Designing a minibinder against a Stenotrophomonas ankyrin repeat protein

The target is an ankyrin repeat protein from Stenotrophomonas, possibly just one domain of it. Its binding site is largely helical, with exposed aromatic and aliphatic side chains bordered by loops and charged residues. The binder is a 71-residue miniprotein.

Target sequence: MHNILIDPPRIAYLKIHHQELRTFHDRPKYWPSLRGALLTRDEARAMPLLDSWYLSSCAQETLWMAATLRLENVFAYVAKDHHPAMWGSLHLCMACLSGDEYAVGLLAPFTKGSGWDDPLVCAARSGNAALVQSILPHCDARAHGSQALVEACGVGSLEVVQHLLPHSSQIAAAARALPLAAARGEVGIVAEILASPLPDRQTACYRAWEYAVKYRQTACIEMLNEYAKVLPHTGLAALRPST

Starting binder: PLSYKDSIDLFFFFIDKMLEFFKNNVTDDDDYDPTYEKFAKKYLKVMALLRDGEITLEEAKELIKIFIKSS

Structure prediction before any mutation:
């Protein structure tokens, strides 16, 4: 039972699909029939197929297709017994990448709460700034150490960072987002974070500089060196021992 | 541009490869395995590249095979 309470959806996903692959010899026959009905948006043909115990072998695929193809009756029927977020935020993130506001609205209520599964984190990870802006008022940008801001830095979306940063933790911006952006060579993002309110700018700048050097991000190194010239004369020159 | 038909094809290709990996590499023990999250994150990056027209569908499928195999 180790870790079952820490991440139950991922544990249940792995066990269900592992056993389903081992025990459902008829998935190769059942799924093509259901998939065919879904792809043609034929709910009348799909609905009788959903009343099969084999549905568990492809329930998550069915839920995603139903959300994507606007098959509301199929989605509602399958969702009664099969949680749409059994695979975490994957379906939501895919809807975000597509800019599918309808599917996002349908999936988001099922994927709240944890860092990777947070709807705002998923929207940030997609790089879709319009979607981030639309859902941000309904979300907590500080949740999980401002993980949404961190993910925006990870995908390199300056526009998403600009939307999130004013609502994000200043501690997380300095300690998590800035070093990641520097490590990835995201010059515009580094500049944006440095222009925001930060606790302990000297430490934040030095940490970002260390990451930029480690990953050989020359543009970020040059920017951080120029930024250091406007800091108080308290010790940044002492923070650059290798140059 | 990304059609919904291509996104569906890529998604099921990824799911089939991921389940194939977990069938061969996952036991019934309770240890947390972060590999799912790594696969999902890489898949989403590949899907974004396909969406942006930077790769073809066939190239996207090849990248999926590579990152799952190299895990």
């Amino acid at each position: 039972m180790h870790n079952i309470l820490i991440d139950p959806p991922r544990i249940a996903y792995l066990k269900i699909h592992h056993q389903e692959l081992r025990t459902f010899h008829d998935r190769p026959k059942y799924w093509p029939s259901l998939r065919g009905a879904l792809l043609t948006r034929d709910e009348a043909r799909a609905m009788p197929l959903l009343d099969s115990w084999y549905l568990s072998s492809c329930a998550q695929e069915t839920l995603w297709m139903a959300a994507t193809l606007r098959l509301e009756n199929v989605f509602a029927y399958v969702a009664k017994d099969h949680h749409p977020a059994m695979w975490g935020s994957l379906h939501l993130c895919m809807a975000c990448l597509s800019g599918d506001e309808y599917a996002v609205g349908l999936l988001a209520p099922f994927t709240k709460g944890s860092g990777w599964d947070d709807p705002l984190v998923c929207a940030a990870r997609s790089g879709n700034a319009a979607l981030v802006q639309s859902i941000l008022p309904h979300c907590d940008a500080r949740a999980h150490g401002s993980q949404a801001l961190v993910e925006a830095c990870g995908v390199g979306s300056l526009e998403v960072v600009q939307h999130l940063l004013p609502h994000s933790s200043q501690i997380a911006a300095a300690a998590r987002a800035l070093p990641l952006a520097a490590a990835r060579g995201e010059v515009g993002i580094v500049a944006e974070i440095l222009a925001s309110p930060l606790p302990d700018r000297q430490t934040a700048c030095y940490r970002a500089w260390e990451y930029a050097v480690k990953y050989r991000q020359t543009a970020c190194i040059e920017m951080l060196n120029e930024y250091a010239k406007v800091l108080p004369h308290t010790g940044l020159a002492a923070l650059r021992p290798s140059t | 541009p990304l059609s919904y038909k291509d996104s569906i094809d890529l998604f099921f290709f990824f799911i089939d490869k991921m389940l194939e990996f977990f069938k061969n590499n996952v036991t019934d023990d309770d240890d947390y395995d972060p590999t799912y999250e790594k696969f999902a994150k890489k898949y989403l990056k590949v899907m974004a590249l396909l969406r942006d027209g930077e790769i073809t569908l066939e190239e996207a499928k090849e990248l999926i095979k590579i990152f799952i195999k190299s895990s």

All structures and binding changes here are computed by a model that judges predicted interfaces; none is measured.

At the start, the binder's first helix lays I8, F11 and F12 against a target surface that includes W31, W64, M65 and M94. Its second helix covers target L90, M94, L97 and W116. Each trial alters the best design so far, and replacements always name binder residues.

Trial 1 makes K23H, Y36R and L44R. K23 grazes target L21, Y36 rests on target Y13 and W87, and L44 sits against target L90, C93 and L97. The calculation strongly disfavors the set and finds no reliable pose. Putting charges on two hydrophobic patches is a plausible cause.

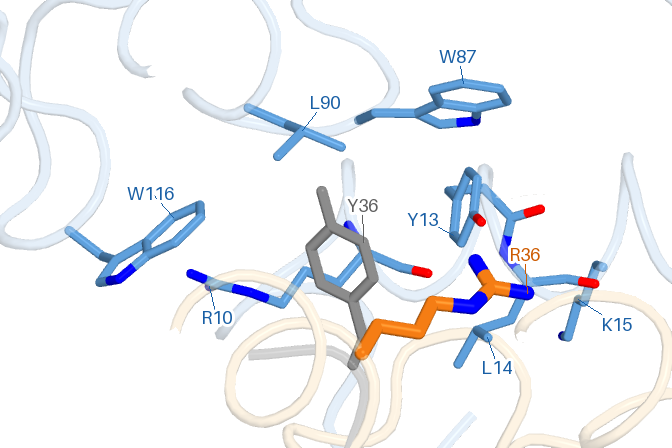
Y36R overlaid on the earlier pose near target Y13 and W87, with the old side chain gray, the new one orange and target residues blue. Throughout, dashed lines are the polar contacts of just the one model drawn; the text goes by what most predictions agree on, which may be fewer bonds.

Trial 2 pairs D30N, at a second-helix position with no steady contact, with A40M, where alanine lies against target W116. The pair is predicted to be very harmful, and the binder's placement becomes uncertain. Methionine may crowd W116 in this pose, though its effect is not isolated.

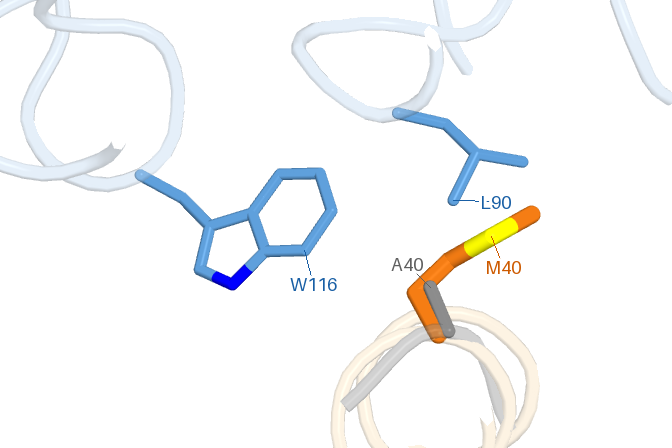
A40M overlaid on the earlier pose beside target L90 and W116.

Trial 3 tries F12L, L44E and A48V. F12 contacts target W31, R35 and M65, while L44 and, faintly, A48 meet target L97. Predicted binding is severely impaired, with no dependable pose. A smaller residue at 12 and an acid facing nonpolar surface could both contribute.

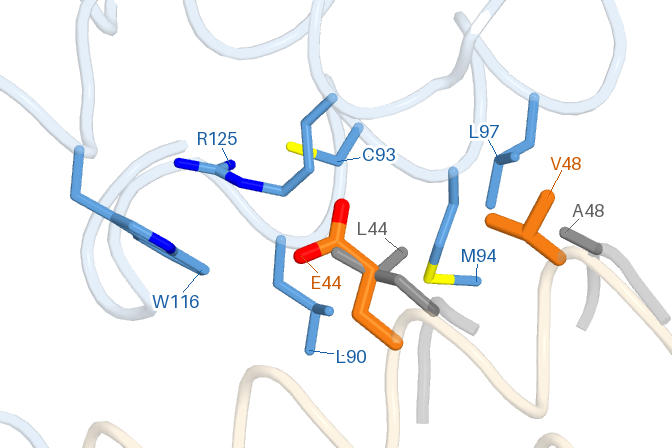
L44E and A48V overlaid on the earlier pose near target L90, C93 and L97.

Trial 4 introduces M18W and F22V in the first helix, where neither original residue steadily touches the target. The calculation disfavors them and cannot place the binder confidently. The contacts offer no explanation.

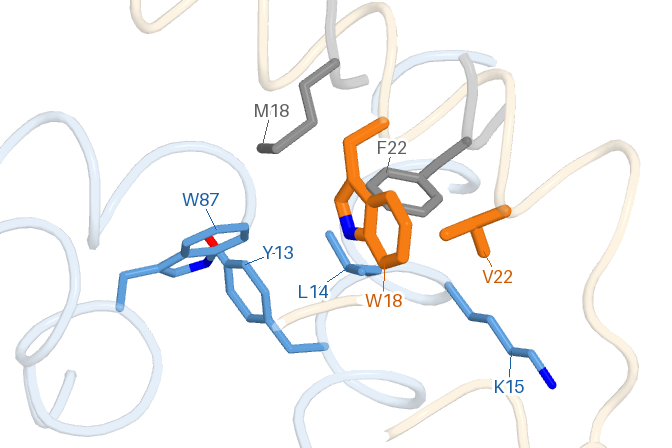
F22V and M18W with target Y13, L14 and W87.

Trial 5 combines K5E and D33A, both at positions without steady contacts, with M47F, where methionine lies on target M94 and L97. Together they are predicted to improve binding greatly, and all three carry forward. The pose shifts: F47 keeps the same partners, A33 brushes target L14, and binder I8 reaches target M65. A rigid ring may cover M94 and L97 better, but the credit belongs to the set.

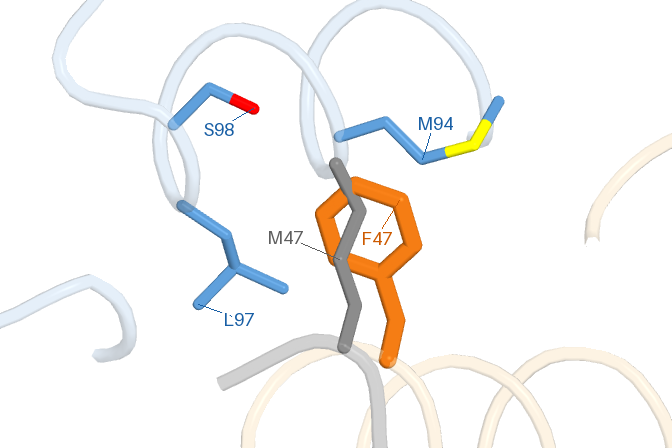
M47F against target M94, L97 and S98.

Trial 6 makes Y4P, F11G and F22L. In the first helix, Y4 now lies on target T68 and L69, F11 nestles among target E61, W64, L90, H91 and M94, and F22 meets target H18. The changes are predicted to destabilize the complex substantially. The binder moves, and the new residues make only glancing contacts. Glycine probably leaves the space around W64 unfilled, and it also tends to weaken helices.

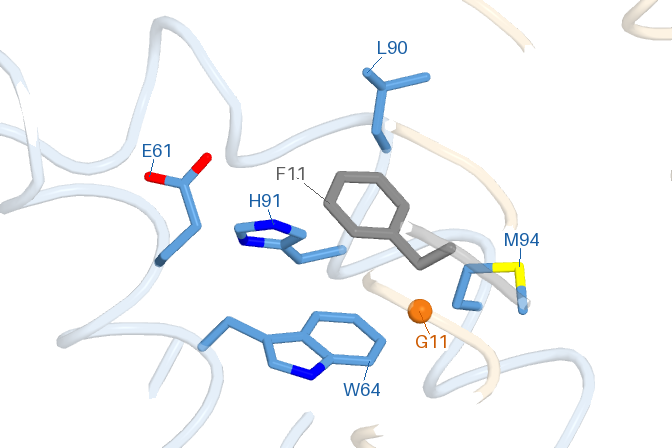
F11G among target W64, L90, H91 and M94.

Trial 7 brings L19F and D29P. L19 touches target L21, and D29, at the start of the second helix, skims target K15. This pair is predicted to be helpful and joins the best design so far. F19 lies against target W87, and P29 against target K15 and H18. Binder D16 gains a salt bridge to target R27, and binder Y32 a hydrogen bond to target H18. Aromatic packing and a proline suited to a helix's first turn may both help.

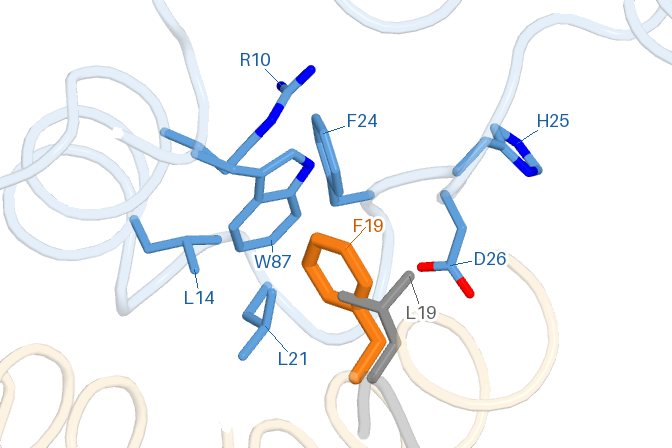
L19F near target L21, H25 and W87.

Trial 8 tests D9E, D28R and F47L. The first two positions lack steady contacts, while F47 covers target M94 and L97. The variant is heavily disfavored by the calculation. L47 touches the same residues, but the pose shifts, binder I8 leaves target M65 and L69, and the D16 salt bridge breaks. Leucine may be too small to seat the binder in the same way.

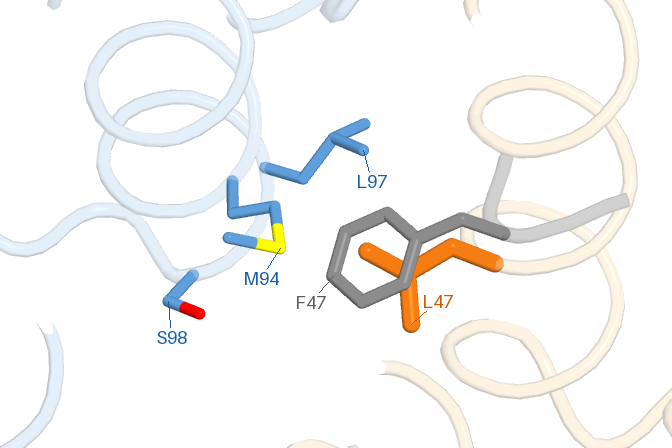
F47L beside target M94 and L97.

Trial 9 makes F11H, D16E and T27S. F11 occupies its pocket by target W64, D16 pairs with target R27, and T27, in a binder loop, grazes target H18. The prediction is for greatly impaired binding. H11 hydrogen-bonds to target H91 but loses target E61 and L90, and neither E16 nor S27 holds a contact. The new bond apparently cannot repay the lost packing and salt bridge.

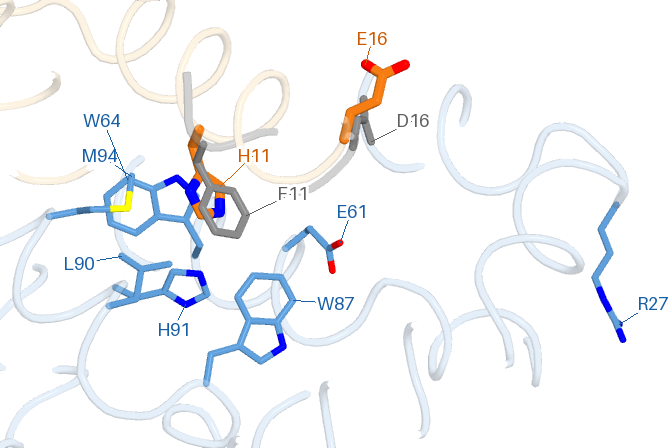
F11H and D16E with target R27, W64 and H91.

Trial 10 tries A40Y and Y43L in the second helix. A40 now only skims target L90, while Y43 covers target L90 and M94. The pair is predicted to be harmless but no better, so it is not kept. Both new residues touch L90, and position 43 loses M94. Gain and loss may cancel, and this pose evidently has room for bulk at 40.

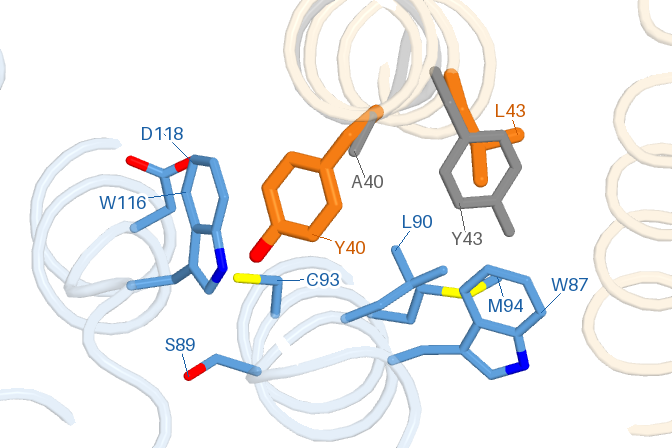
A40Y and Y43L near target L90 and M94.

Trial 11 combines Y32R, A40K and K45D. Y32 lies on target L14, H18 and L21 and hydrogen-bonds to H18, A40 skims target L90, and K45 has no steady partner. These replacements are predicted to stabilize the complex and are carried forward. In a shifted pose, R32 hydrogen-bonds to the backbone of target L21 and K40 to that of target G88. Salt bridges join K40 to target D118 and D45 to target R125. Matching charges at the rim probably helps, though no replacement is tested alone.

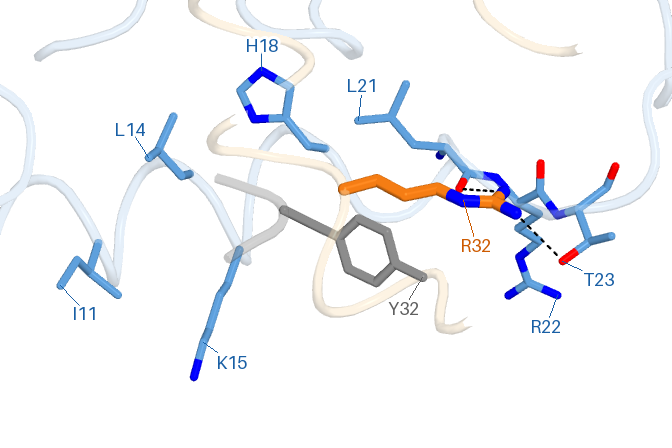
Y32R beside target L14, H18 and L21.

Trial 12 makes I8V, F12W and D16F along the first helix. I8 contacts target M65 and L69, F12 contacts target W31, E61 and M65, and D16 pairs with target R27. The calculation weighs heavily against this set, yielding no trustworthy pose. Valine offers less surface, tryptophan may not fit, and phenylalanine cannot form the salt bridge.

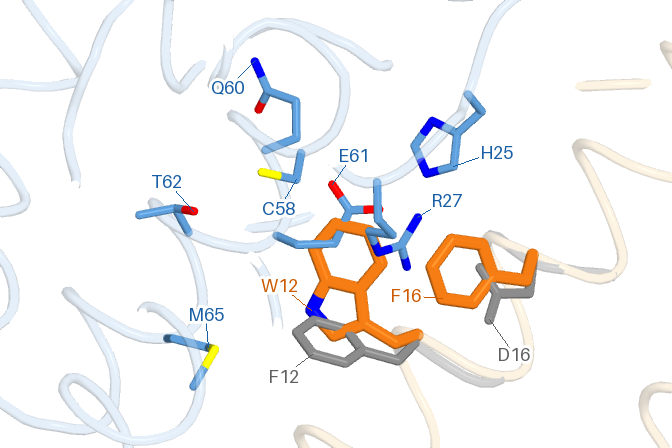
F12W and D16F overlaid on the earlier pose near target R27, E61 and M65.

Trial 13 pairs F19Q with F47L. F19 sits on target L21, H25 and W87, and F47 on target M94 and L97. A large loss of binding is predicted. Q19 scarcely reaches W87, and although L47 keeps its partners, the binder shifts and D16 again parts from target R27. Both variants containing L47 fare poorly, suggesting that the ring matters, but each carries other changes.

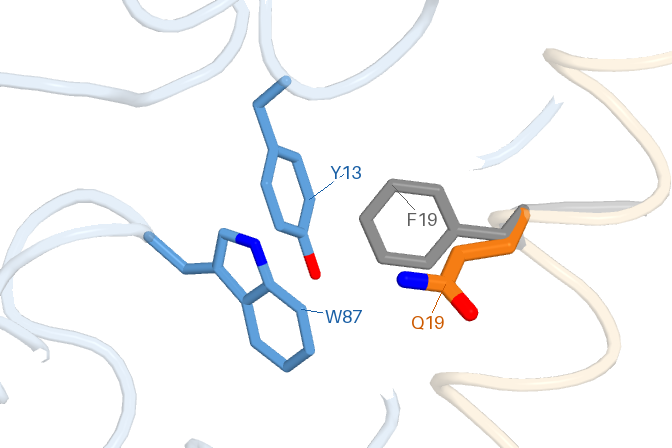
F19Q near target Y13 and W87, with the old binder overlaid on the new pose.

Trial 14 introduces F12Q, I15M and R51E. F12 lies by target W31 and M65, I15 touches target H25 and W87, and R51 hydrogen-bonds to the backbone of target L97. The set is predicted to be highly harmful, leaving the pose unresolved. Glutamine removes aromatic packing, and glutamate cannot donate a hydrogen bond as arginine does.

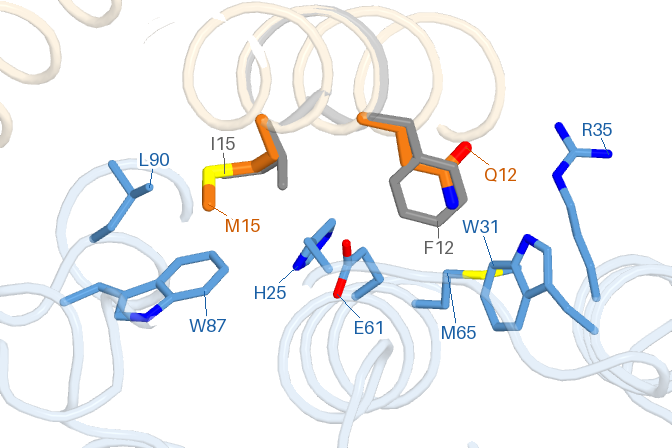
F12Q and I15M overlaid on the earlier pose near target H25, W31, M65 and W87.

Trial 15 tests F11R, I15V and L44I. F11 contacts target W64, W87, L90, H91 and M94, I15 shares W87, and L44 lies on target L90, C93 and L97. The complex is predicted to be much less stable. As the pose shifts, R11 forms a salt bridge with target D100 but leaves W87, L90 and H91. V15 moves to target W64, and I44 trades L90 for target C122. Again, a polar gain seems a poor exchange for central packing.

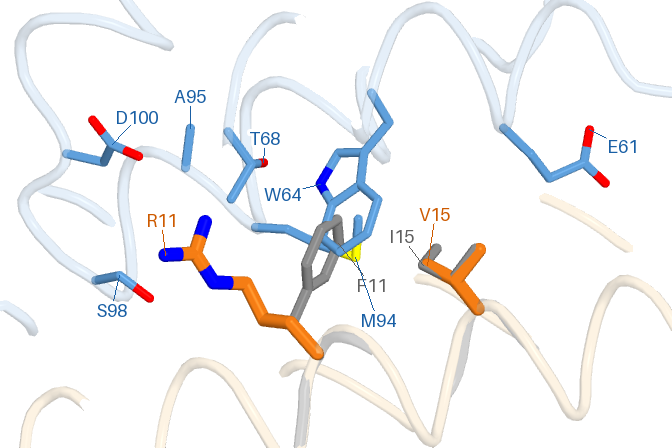
F11R and I15V near target W64, M94 and D100, with the old binder overlaid on the new pose.

Trial 16 alters the same three residues, with the same original contacts, through F11L, I15F and L44Q. The calculation strongly disfavors the combination and settles on no clear pose. Positions 11 and 15 stay hydrophobic, so their shape may matter, although the polar Q44 could itself account for the loss.

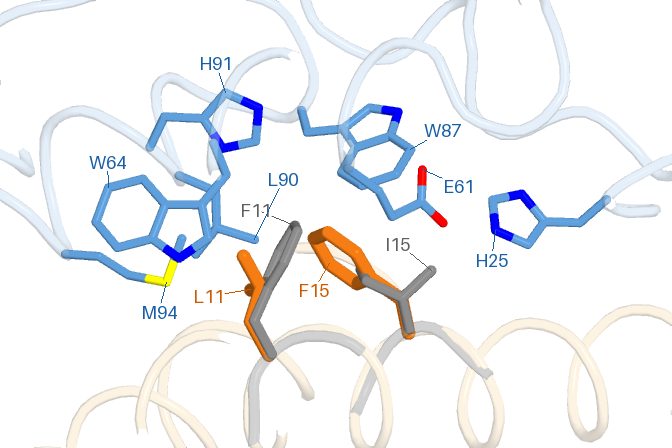
F11L and I15F overlaid on the earlier pose near target W64, W87 and L90.

Trial 17 makes S7R, T27N and D45E. S7 hydrogen-bonds to target W64, T27 has no steady contact, and D45 pairs with target R125. These are predicted to impair binding. R7 reaches target S98 and forms a salt bridge with target D100, but E45 loses R125 and binder D16 loses target R27. As at position 16, the longer acid may be poorly placed despite having the same charge.

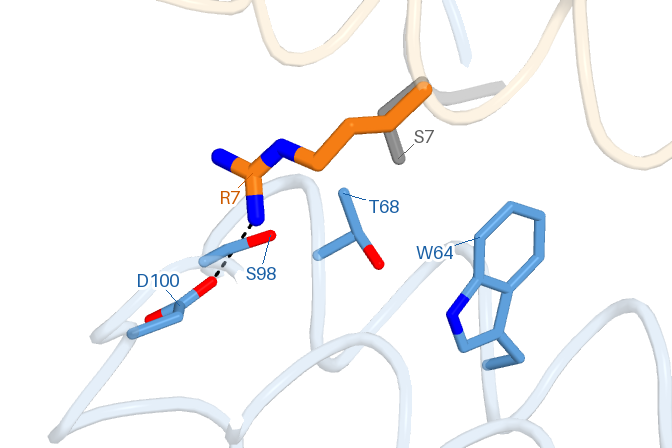
S7R with target W64, S98 and D100.

Trial 18 combines R32T and L44Q. R32 touches target L21 and hydrogen-bonds to its backbone, while L44 covers target L90, C93 and L97. Predicted binding falls sharply, and no convincing pose emerges. Threonine is probably too short to reach L21, and glutamine is a poor match for the nonpolar patch.

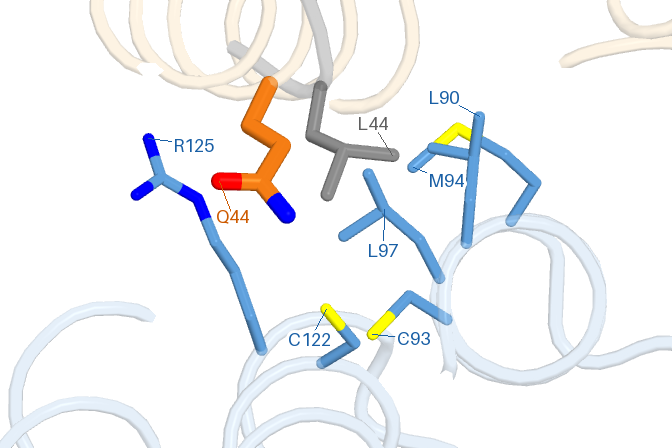
L44Q against target L90, C93 and L97.

The best design overall comes from trial 11 and carries K5E, L19F, D29P, Y32R, D33A, A40K, K45D and M47F. The calculation strongly favors it over the start and models its interface confidently.

Final binder: PLSYEDSIDLFFFFIDKMFEFFKNNVTDPDDRAPTYEKFKKKYLDVFALLRDGEITLEEAKELIKIFIKSS

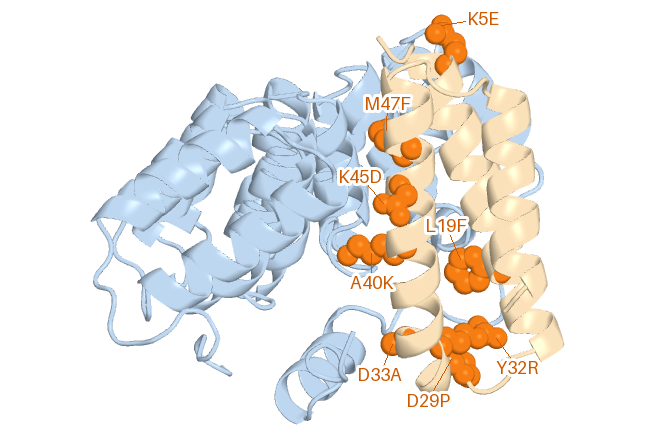
The whole final complex, with the target pale blue, the binder pale orange and side chains that differ from the start as orange spheres.

For this target, the predictions favor a hydrophobic center supplied by two helices. On the binder's first helix, they favor phenylalanine at 11 by target W64 and M94, at 12 by target W31 and M65, and at 19 by target W87, supported by isoleucines at 8 and 15. On the second, they favor L44 and F47 over the target patch of L90, C93, M94 and L97, with Y36 kept against target W87.

Around that center, they favor well-placed polar groups: binder D16, K40 and D45 opposite target R27, D118 and R125, binder S7 by target W64, and arginines at 32 and 51 reaching the target backbone. They argue against charged or polar residues at 11, 12 and 44, smaller side chains at 19 and 47, and longer acids at 16 and 45. Even hydrophobic swaps at 11, 12, 15 and 44 appear only in disfavored designs. Because every trial changes several residues, these preferences are inferences from combinations.